YtrA is a helix-turn-helix transcriptional repressor from Bacillales. The site addressed here by a nanobody is a largely helical, leucine-rich surface bordered by acidic residues and a short strand. All structures and outcomes below are computed predictions, and no binding has been measured.

Target sequence: MISLNHALDIPLYRQLSTQIMESVVRGELLAGDTLPSVRALAGDLGVNMHTVNKSYHELEAKGIIEIVPKKGAVIKAKEQKISTKRLEGLSDEFRPIVVEALINGMNQEEIYMLITNIISKVRED

Starting nanobody: QLQLVESGGGLVQAGGSMRLSCAASRNSGFVFWGWHRQAPGKQRELVAKIVVYDPDYADSVKGRFTISRDNTKNTVYLQMNSLKVEDTAVYYCAALALKKGQKYWGQGTQVTVSS

A model of the two together, with the target as the first chain:
């Protein structure tokens, strides 16, 4: 029953951008859906507008949303397949996490189980 | 349609504890969960909120109340300890979905703290 402290030590803008991506994975946000304005969401959440703006810019950089003039932040259509460049980028981000798990004595099967559990929790409603 | 359903309210002696629950009828990607309360003759006030995983509290309840969420059950909890008569109020659950910033409110549950 121990939750990961990463959620508490992770910057709020990163937590927000991750939650938005999880909502897309779960189908709660669909391509063409519009996110609230930065000002409206910041007001509703009680956080600085810079936090929401930083989250939206991170999502735009990752290709998850598009900032459309006069329409705002819009969820982008899913690509048919991941590009080689994006796959390499994900691999580079994932590598240090896997190495840390191995150094802490996790074997391959335990790492696979961890990943399986994460995927299950992200997709569960 | 989508509903927030509170439970756990009732009568409790001062100094006692009570746990409120708020369940969403389905997963809707809520980034915000909050508990508000409205005492007789007062304005509704935010008591506790959790933005993603980051909790925050009104000064009047810090150290006594704890908000937590269970994403696998689409549920948020408010653990209330060391209750005081001034905590008597109707408690409302609120949630904010990302889709167009839609806000949802529960029906409210009465908490009465007797001296």
């Amino acid at each position: 029953m121990i939750s990961l402290n990463h959620a508490l030590d992770i910057p709020l803008y990163r937590q927000l951008s991750t939650q938005i991506m999880e909502s897309v994975v779960r189908g709660e946000l669909l391509a063409g859906d519009t996110l609230p304005s930065v000002r409206a969401l910041a007001g509703d959440l009680g956080v600085n507008m810079h936090t929401v703006n930083k989250s939206y810019h991170e999502l735009e950089a990752k290709g998850i949303i598009e900032i459309v003039p006069k329409k705002g932040a819009v969820i982008k259509a899913k690509e048919q397949k991941i590009s080689t460049k994006r796959l390499e980028g994900l691999s580079d981000e994932f590598r240090p996490i896997v190495v840390e798990a191995l150094i802490n004595g996790m074997n391959q099967e335990e790492i696979y189980m961890l990943i399986t559990n994460i995927i299950s929790k992200v997709r569960e409603d | 349609q989508l509903q927030l359903v509170e439970s756990g309210g009732g009568l409790v002696q001062a100094g006692g504890s009570m746990r409120l629950s708020c369940a969403a009828s389905r997963n809707s990607g809520f980034v915000f969960w909050g508990w508000h309360r409205q005492a007789p003759g007062k304005q509704r006030e935010l008591v506790a909120k959790i933005v993603v995983y980051d909790p925050d509290y009104a000064d009047s309840v810090k150290g006594r109340f704890t908000i937590s969420r269970d994403n696998t059950k689409n549920t948020v909890y408010l653990q209330m300890n060391s209750l005081k008569v001034e905590d008597t109020a109707v408690y409302y659950c609120a949630a904010l979905a990302l889709k167009k910033g839609q806000k949802y409110w529960g029906q409210g549950t009465q908490v009465t703290v007797s001296s």

Each chain is numbered sequentially, without an antibody scheme. Edited residues belong to the binder, and their contact partners to the target. Each mutant is made from and compared with the best design so far, initially the starting nanobody.

The first mutant alters CDR3, with tryptophan in place of Leu96, valine in place of Leu98 and tyrosine in place of Gly101. Leu96 rests against target Asp44 and Leu45, Leu98 against Ile20 and Leu29, and Gly101 grazes Pro36 and Asp44. Predicted binding is reduced. The mutant cannot be placed reliably on the target, and no single edit can be blamed.

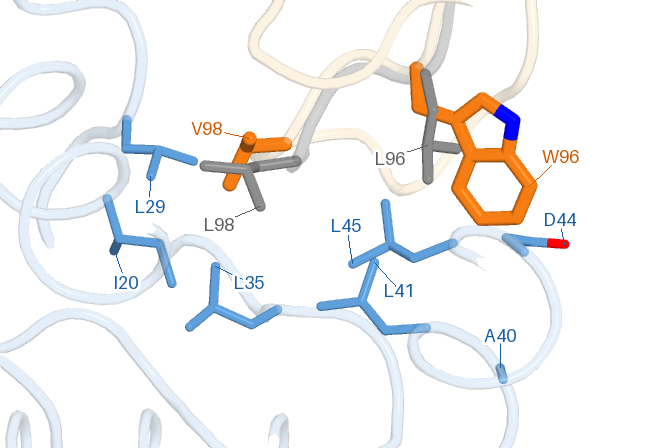
Valine in place of Leu98 and tryptophan in place of Leu96, overlaid on the earlier pose near target Ile20, Leu29 and Leu45, with old side chains gray, new ones orange and target residues blue. These views use one predicted model apiece and draw its polar contacts as dashes; the text counts only contacts that most of the models share.

In CDR1, the next mutant has isoleucine in place of Gly29, which lightly touches target Ser23 and Glu28. It is disfavored by the calculation. Its position is uncertain, and a branched side chain may crowd the loop or restrict its backbone.

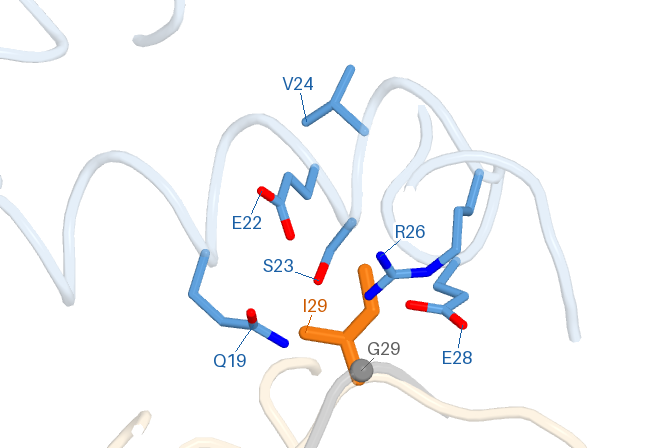
Isoleucine in place of Gly29, overlaid on the earlier pose near target Ser23 and Glu28.

Isoleucine in place of Leu96 reshapes the side chain lying against target Asp44 and Leu45. This is predicted to weaken binding. No dependable pose emerges, but the result suggests that hydrophobicity alone is insufficient here.

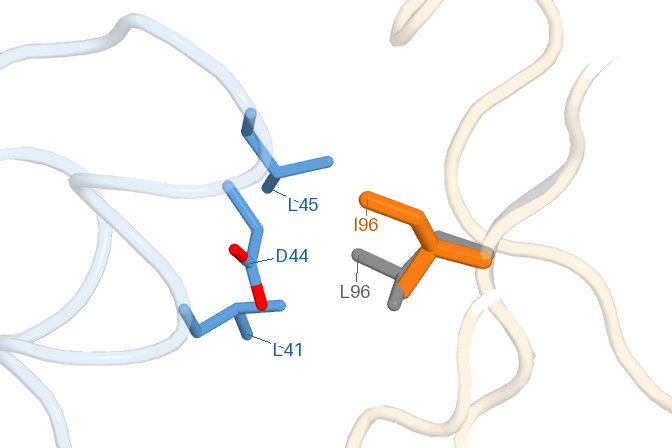
Isoleucine in place of Leu96, overlaid on the earlier pose near target Asp44 and Leu45.

Isoleucine in place of Val51 enlarges a CDR2 residue that contacts target Leu12 and Leu45. Predicted binding is essentially unchanged, and valine is retained. Isoleucine meets the same leucines, so its extra carbon apparently fits but adds little.

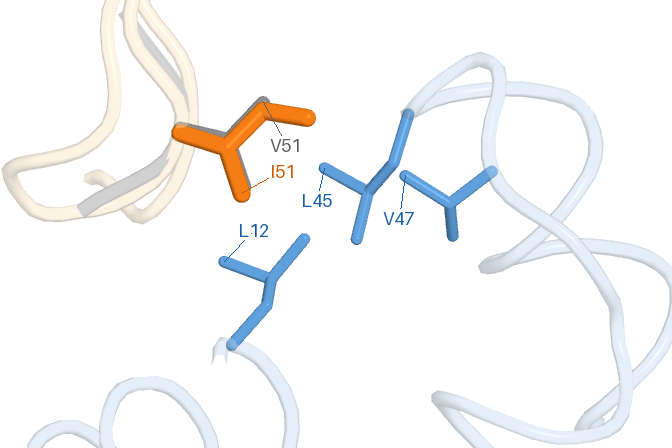
Isoleucine in place of Val51, with target Leu12, Leu45 and Val47.

Serine in place of Val31 alters a CDR1 contact with target Leu16 and Gln19. The mutant is predicted to bind more weakly. Its contacts are unresolved, though a small polar residue probably covers Leu16 less well.

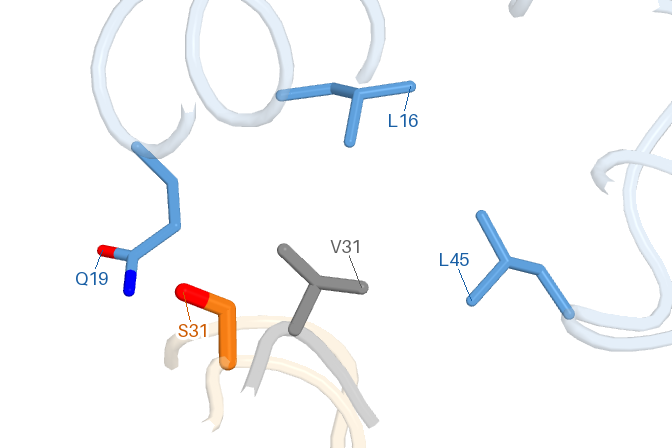
Serine in place of Val31, overlaid on the earlier pose near target Leu16 and Gln19.

Tyrosine in place of Phe30 adds a hydroxyl to a residue that only brushes target Gln19. Predicted binding is reduced and the placement becomes unreliable, which so marginal a contact does not explain.

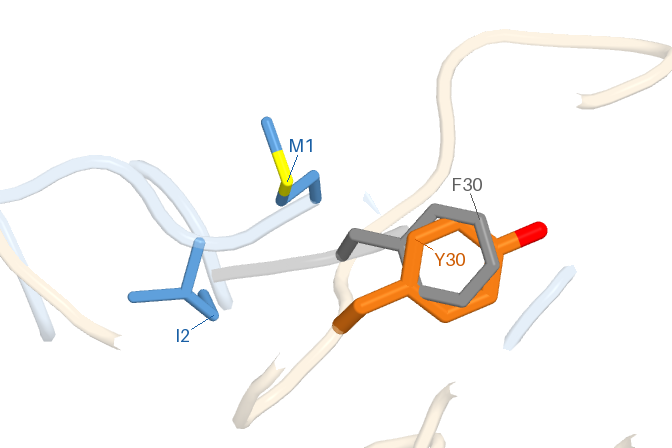
Tyrosine in place of Phe30, with target Met1 and Ile2.

Another mutant carries arginine in place of Lys103, a CDR3 residue just within reach of target Asp44. The edit is predicted to impair binding. With the charge conserved and no trustworthy pose, the cause is unclear.

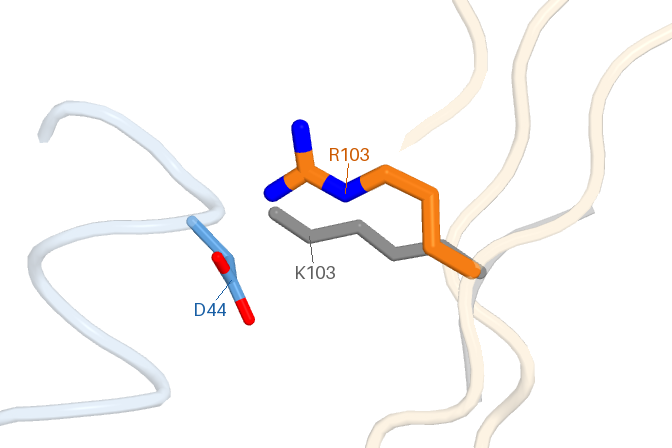
Arginine in place of Lys103, overlaid on the earlier pose near target Asp44.

Glutamate in place of Leu98 changes the residue seated on target Ile20 and Leu29. The calculation disfavors it and finds no clear binding arrangement. Burying a carboxylate among nonpolar side chains is probably costly.

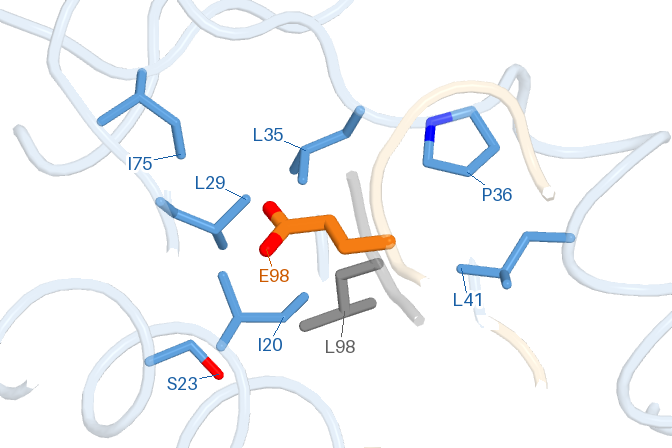
Glutamate in place of Leu98, overlaid on the earlier pose near target Ile20 and Leu29.

Valine in place of Leu98 now appears alone, at the same contact with Ile20 and Leu29. This mutant is predicted to bind more weakly. Its pose is uncertain, but valine may be too short to span the patch.

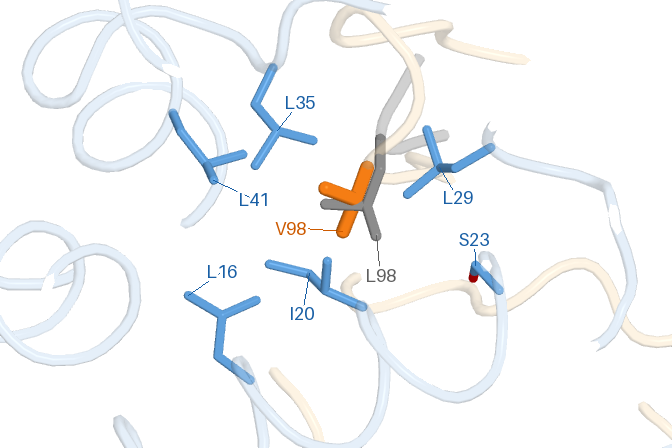
Valine in place of Leu98, with target Ile20, Leu29 and Leu41.

Lysine in place of Leu98 offers those target residues a long, flexible side chain. Predicted binding is reduced, with no settled pose. As with glutamate, the likely cost is removing a charge from water.

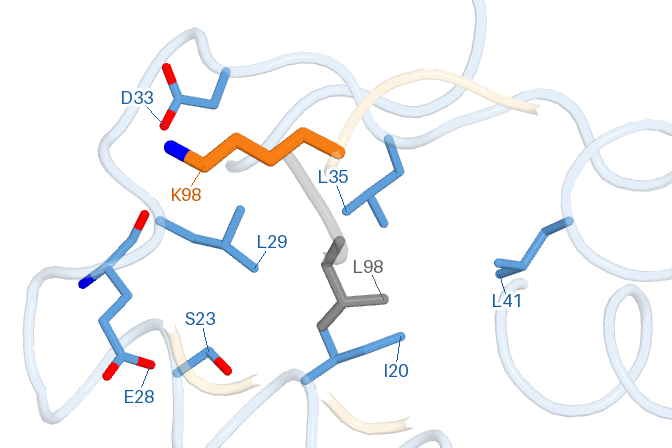
Lysine in place of Leu98, overlaid on the earlier pose near target Ile20, Leu29 and Asp33.

Tyrosine in place of Leu98 presents an aromatic ring to the same pair. It is predicted to weaken binding. The new contacts cannot be assigned, but the ring may be too bulky for a space that suits leucine.

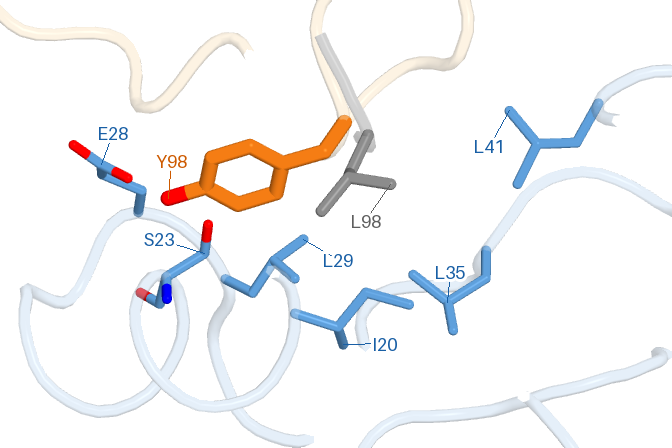
Tyrosine in place of Leu98, overlaid on the earlier pose near target Ile20 and Leu29.

Glycine in place of Leu96 removes the side chain that meets target Asp44 and Leu45. The mutant is disfavored by the calculation and has no well-defined pose. Lost packing and a looser loop are both plausible causes.

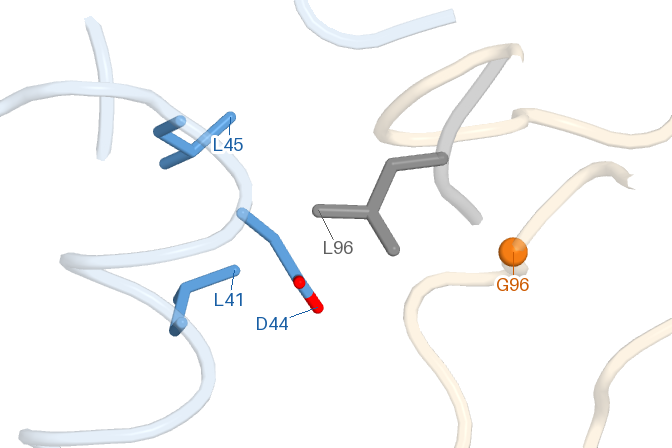
Glycine in place of Leu96, with target Leu41, Asp44 and Leu45.

Aspartate in place of Asn27 changes a CDR1 residue that hydrogen-bonds to target Glu28. This is predicted to impair binding. The pose is unresolved, but aspartate lacks the amide donor and would probably repel the glutamate.

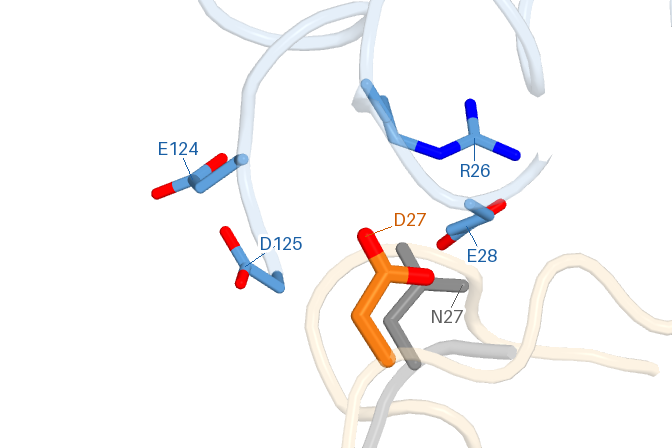
Aspartate in place of Asn27, overlaid on the earlier pose near target Glu28, Glu124 and Asp125.

Histidine in place of Ser28 enlarges a residue that scarcely contacts target Glu28. Predicted binding is improved, and this mutant becomes the best design so far. His28 lies against Glu28 and forms a main-chain hydrogen bond with the backbone of target Met1, while binder Leu98 gains contact with Leu41. The ring may help seat CDR1.

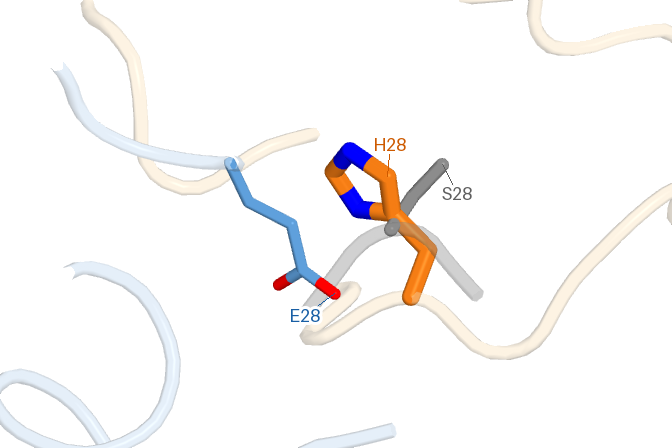
Histidine in place of Ser28, with target Glu28.

With His28 carried forward, the next edit is alanine in place of Gly29, whose backbone now hydrogen-bonds to target Glu28. Predicted binding is greatly reduced, and no reliable pose remains. In this sequence context, the loop may not accommodate a methyl group.

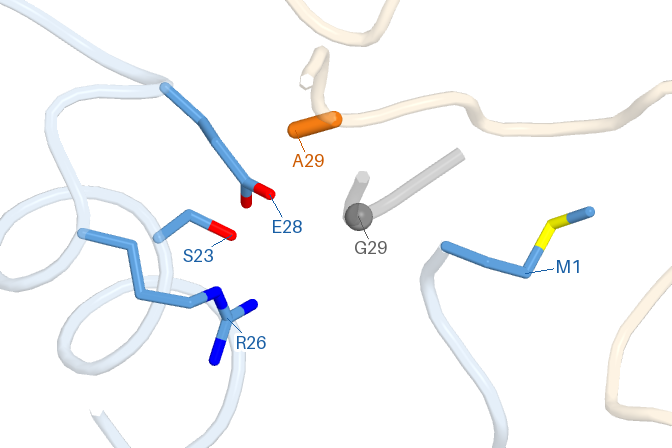
Alanine in place of Gly29, with target Met1, Ser23 and Glu28.

The next mutant combines arginine in place of Asn27, alanine in place of Gly29 and tryptophan in place of Lys103. Beforehand, Asn27 rests on target Glu124, Gly29 bonds to Glu28, and Lys103 has no consistent partner. The mutant is predicted to bind more tightly, and all three edits are carried forward.

Arg27 hydrogen-bonds to the backbone of target Lys121 and contacts Asp125, although it approaches the like charge of target Arg26. Ala29 keeps the backbone bond to Glu28, Trp103 finds no stable contact, and binder Leu98 loses Leu41. Arginine may suit the target's acidic C-terminus, but its contribution is not isolated. Since alanine alone is strongly disfavored, its effect appears to depend on the accompanying edits.

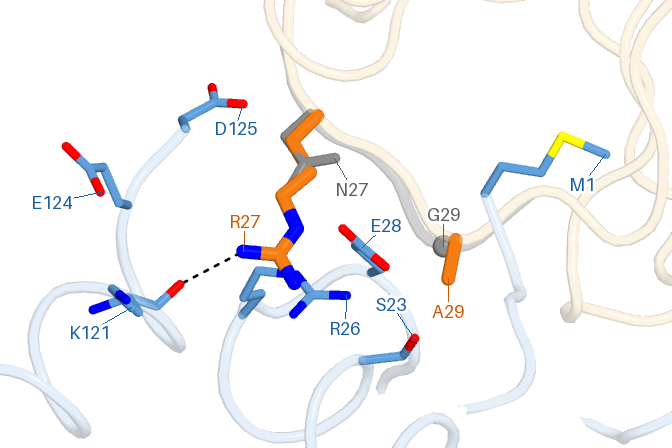
Arginine in place of Asn27 and alanine in place of Gly29, with target Arg26, Glu28, Lys121 and Asp125.

Another combination puts serine in place of binder Arg26, leucine in place of Val31 and arginine in place of Tyr53. Binder Arg26 grazes target Asp125, Val31 now contacts Leu41, Asp44 and Leu45, and Tyr53 lies on Leu4 and Val47. The calculation strongly disfavors this mutant and cannot place it with confidence. Disrupted nonpolar packing is plausible, but the edits cannot be separated.

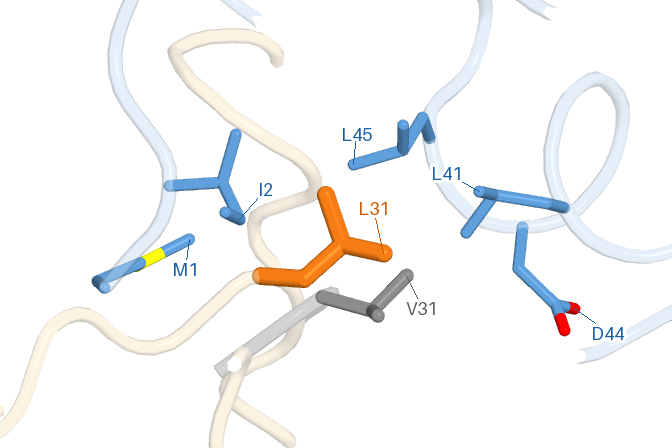
Leucine in place of Val31, overlaid on the earlier pose near target Leu41, Asp44 and Leu45.

Tyrosine in place of binder Arg26 changes only the residue beside target Asp125. Predicted binding is reduced. Tyr26 makes no persistent contact, and binder Tyr53 loses its packing against Leu4. The arginine may supply a loose attraction to the acidic C-terminus.

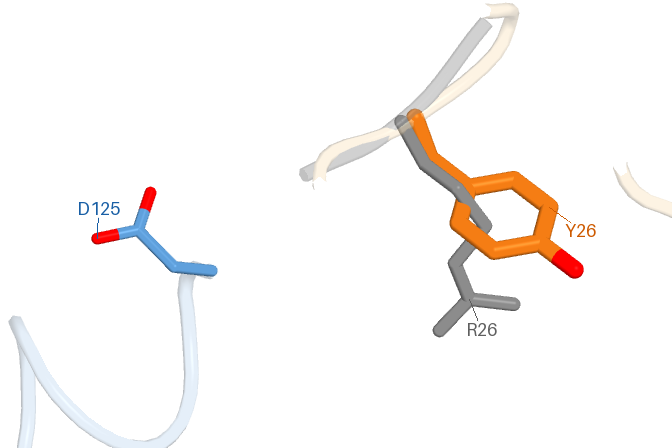
Tyrosine in place of binder Arg26, with target Asp125.

Glycine in place of Lys100 trims a CDR3 residue that touches target Thr34 and Pro36 and shares a backbone-to-backbone hydrogen bond with Thr34. The edit is predicted to strengthen binding and is kept. The hydrogen bond survives while the packing disappears, so the side chain seems dispensable. Glycine may let the loop meet the strand with less strain, although the contacts alone do not explain the gain.

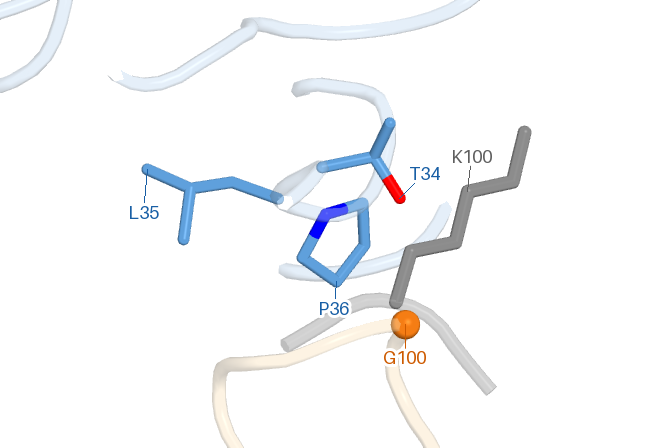
Glycine in place of Lys100, with target Thr34, Leu35 and Pro36.

This mutant is the best design overall, differing from the start by Arg27, His28, Ala29, Gly100 and Trp103. It is predicted to bind far more tightly than the starting nanobody, with moderate confidence in the modelled interface.

Final sequence: QLQLVESGGGLVQAGGSMRLSCAASRRHAFVFWGWHRQAPGKQRELVAKIVVYDPDYADSVKGRFTISRDNTKNTVYLQMNSLKVEDTAVYYCAALALKGGQWYWGQGTQVTVSS

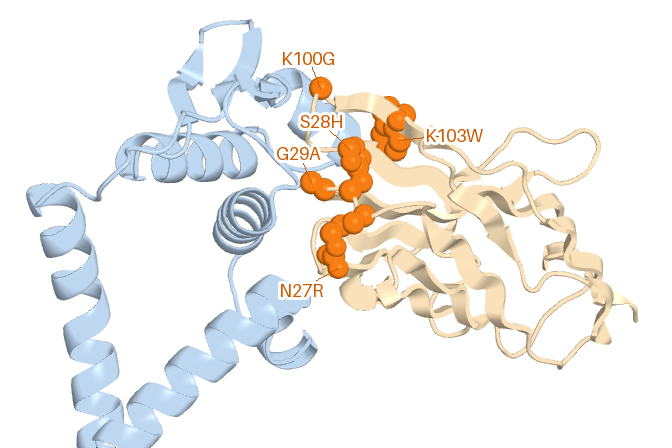
The final complex, with the target pale blue, the binder pale orange and side chains that differ from the start as orange spheres.

Against YtrA, the predictions favor a closely fitted nonpolar core. Binder Leu98 sits on target Ile20 and Leu29, and Leu96 against Asp44, with leucine preferred to every alternative tried at both positions. Binder Val31, Phe32 and Val51 gather on target Leu45, and position 51 also accepts isoleucine. Binder Val52 covers Leu12, Gln15, Leu16 and Gln19, while Tyr53 covers Leu4 and Ala7.

At the rim, the predictions favor positive charge facing acidic residues: in the final model, binder Arg27 forms a salt bridge with target Glu28, and Lys99 with Asp33. They also favor arginine at binder position 26, histidine at 28 and glycine at 100, whose backbone pairs with target Thr34. Binder Ala29 and Trp103, which finally contact target Leu29 and Asp44 respectively, are supported only as a set with Arg27. The predictions argue against charged, shorter or aromatic residues at binder position 98, reshaping or removing Leu96, serine at 31, aspartate at 27, and enlarging Gly29 on its own.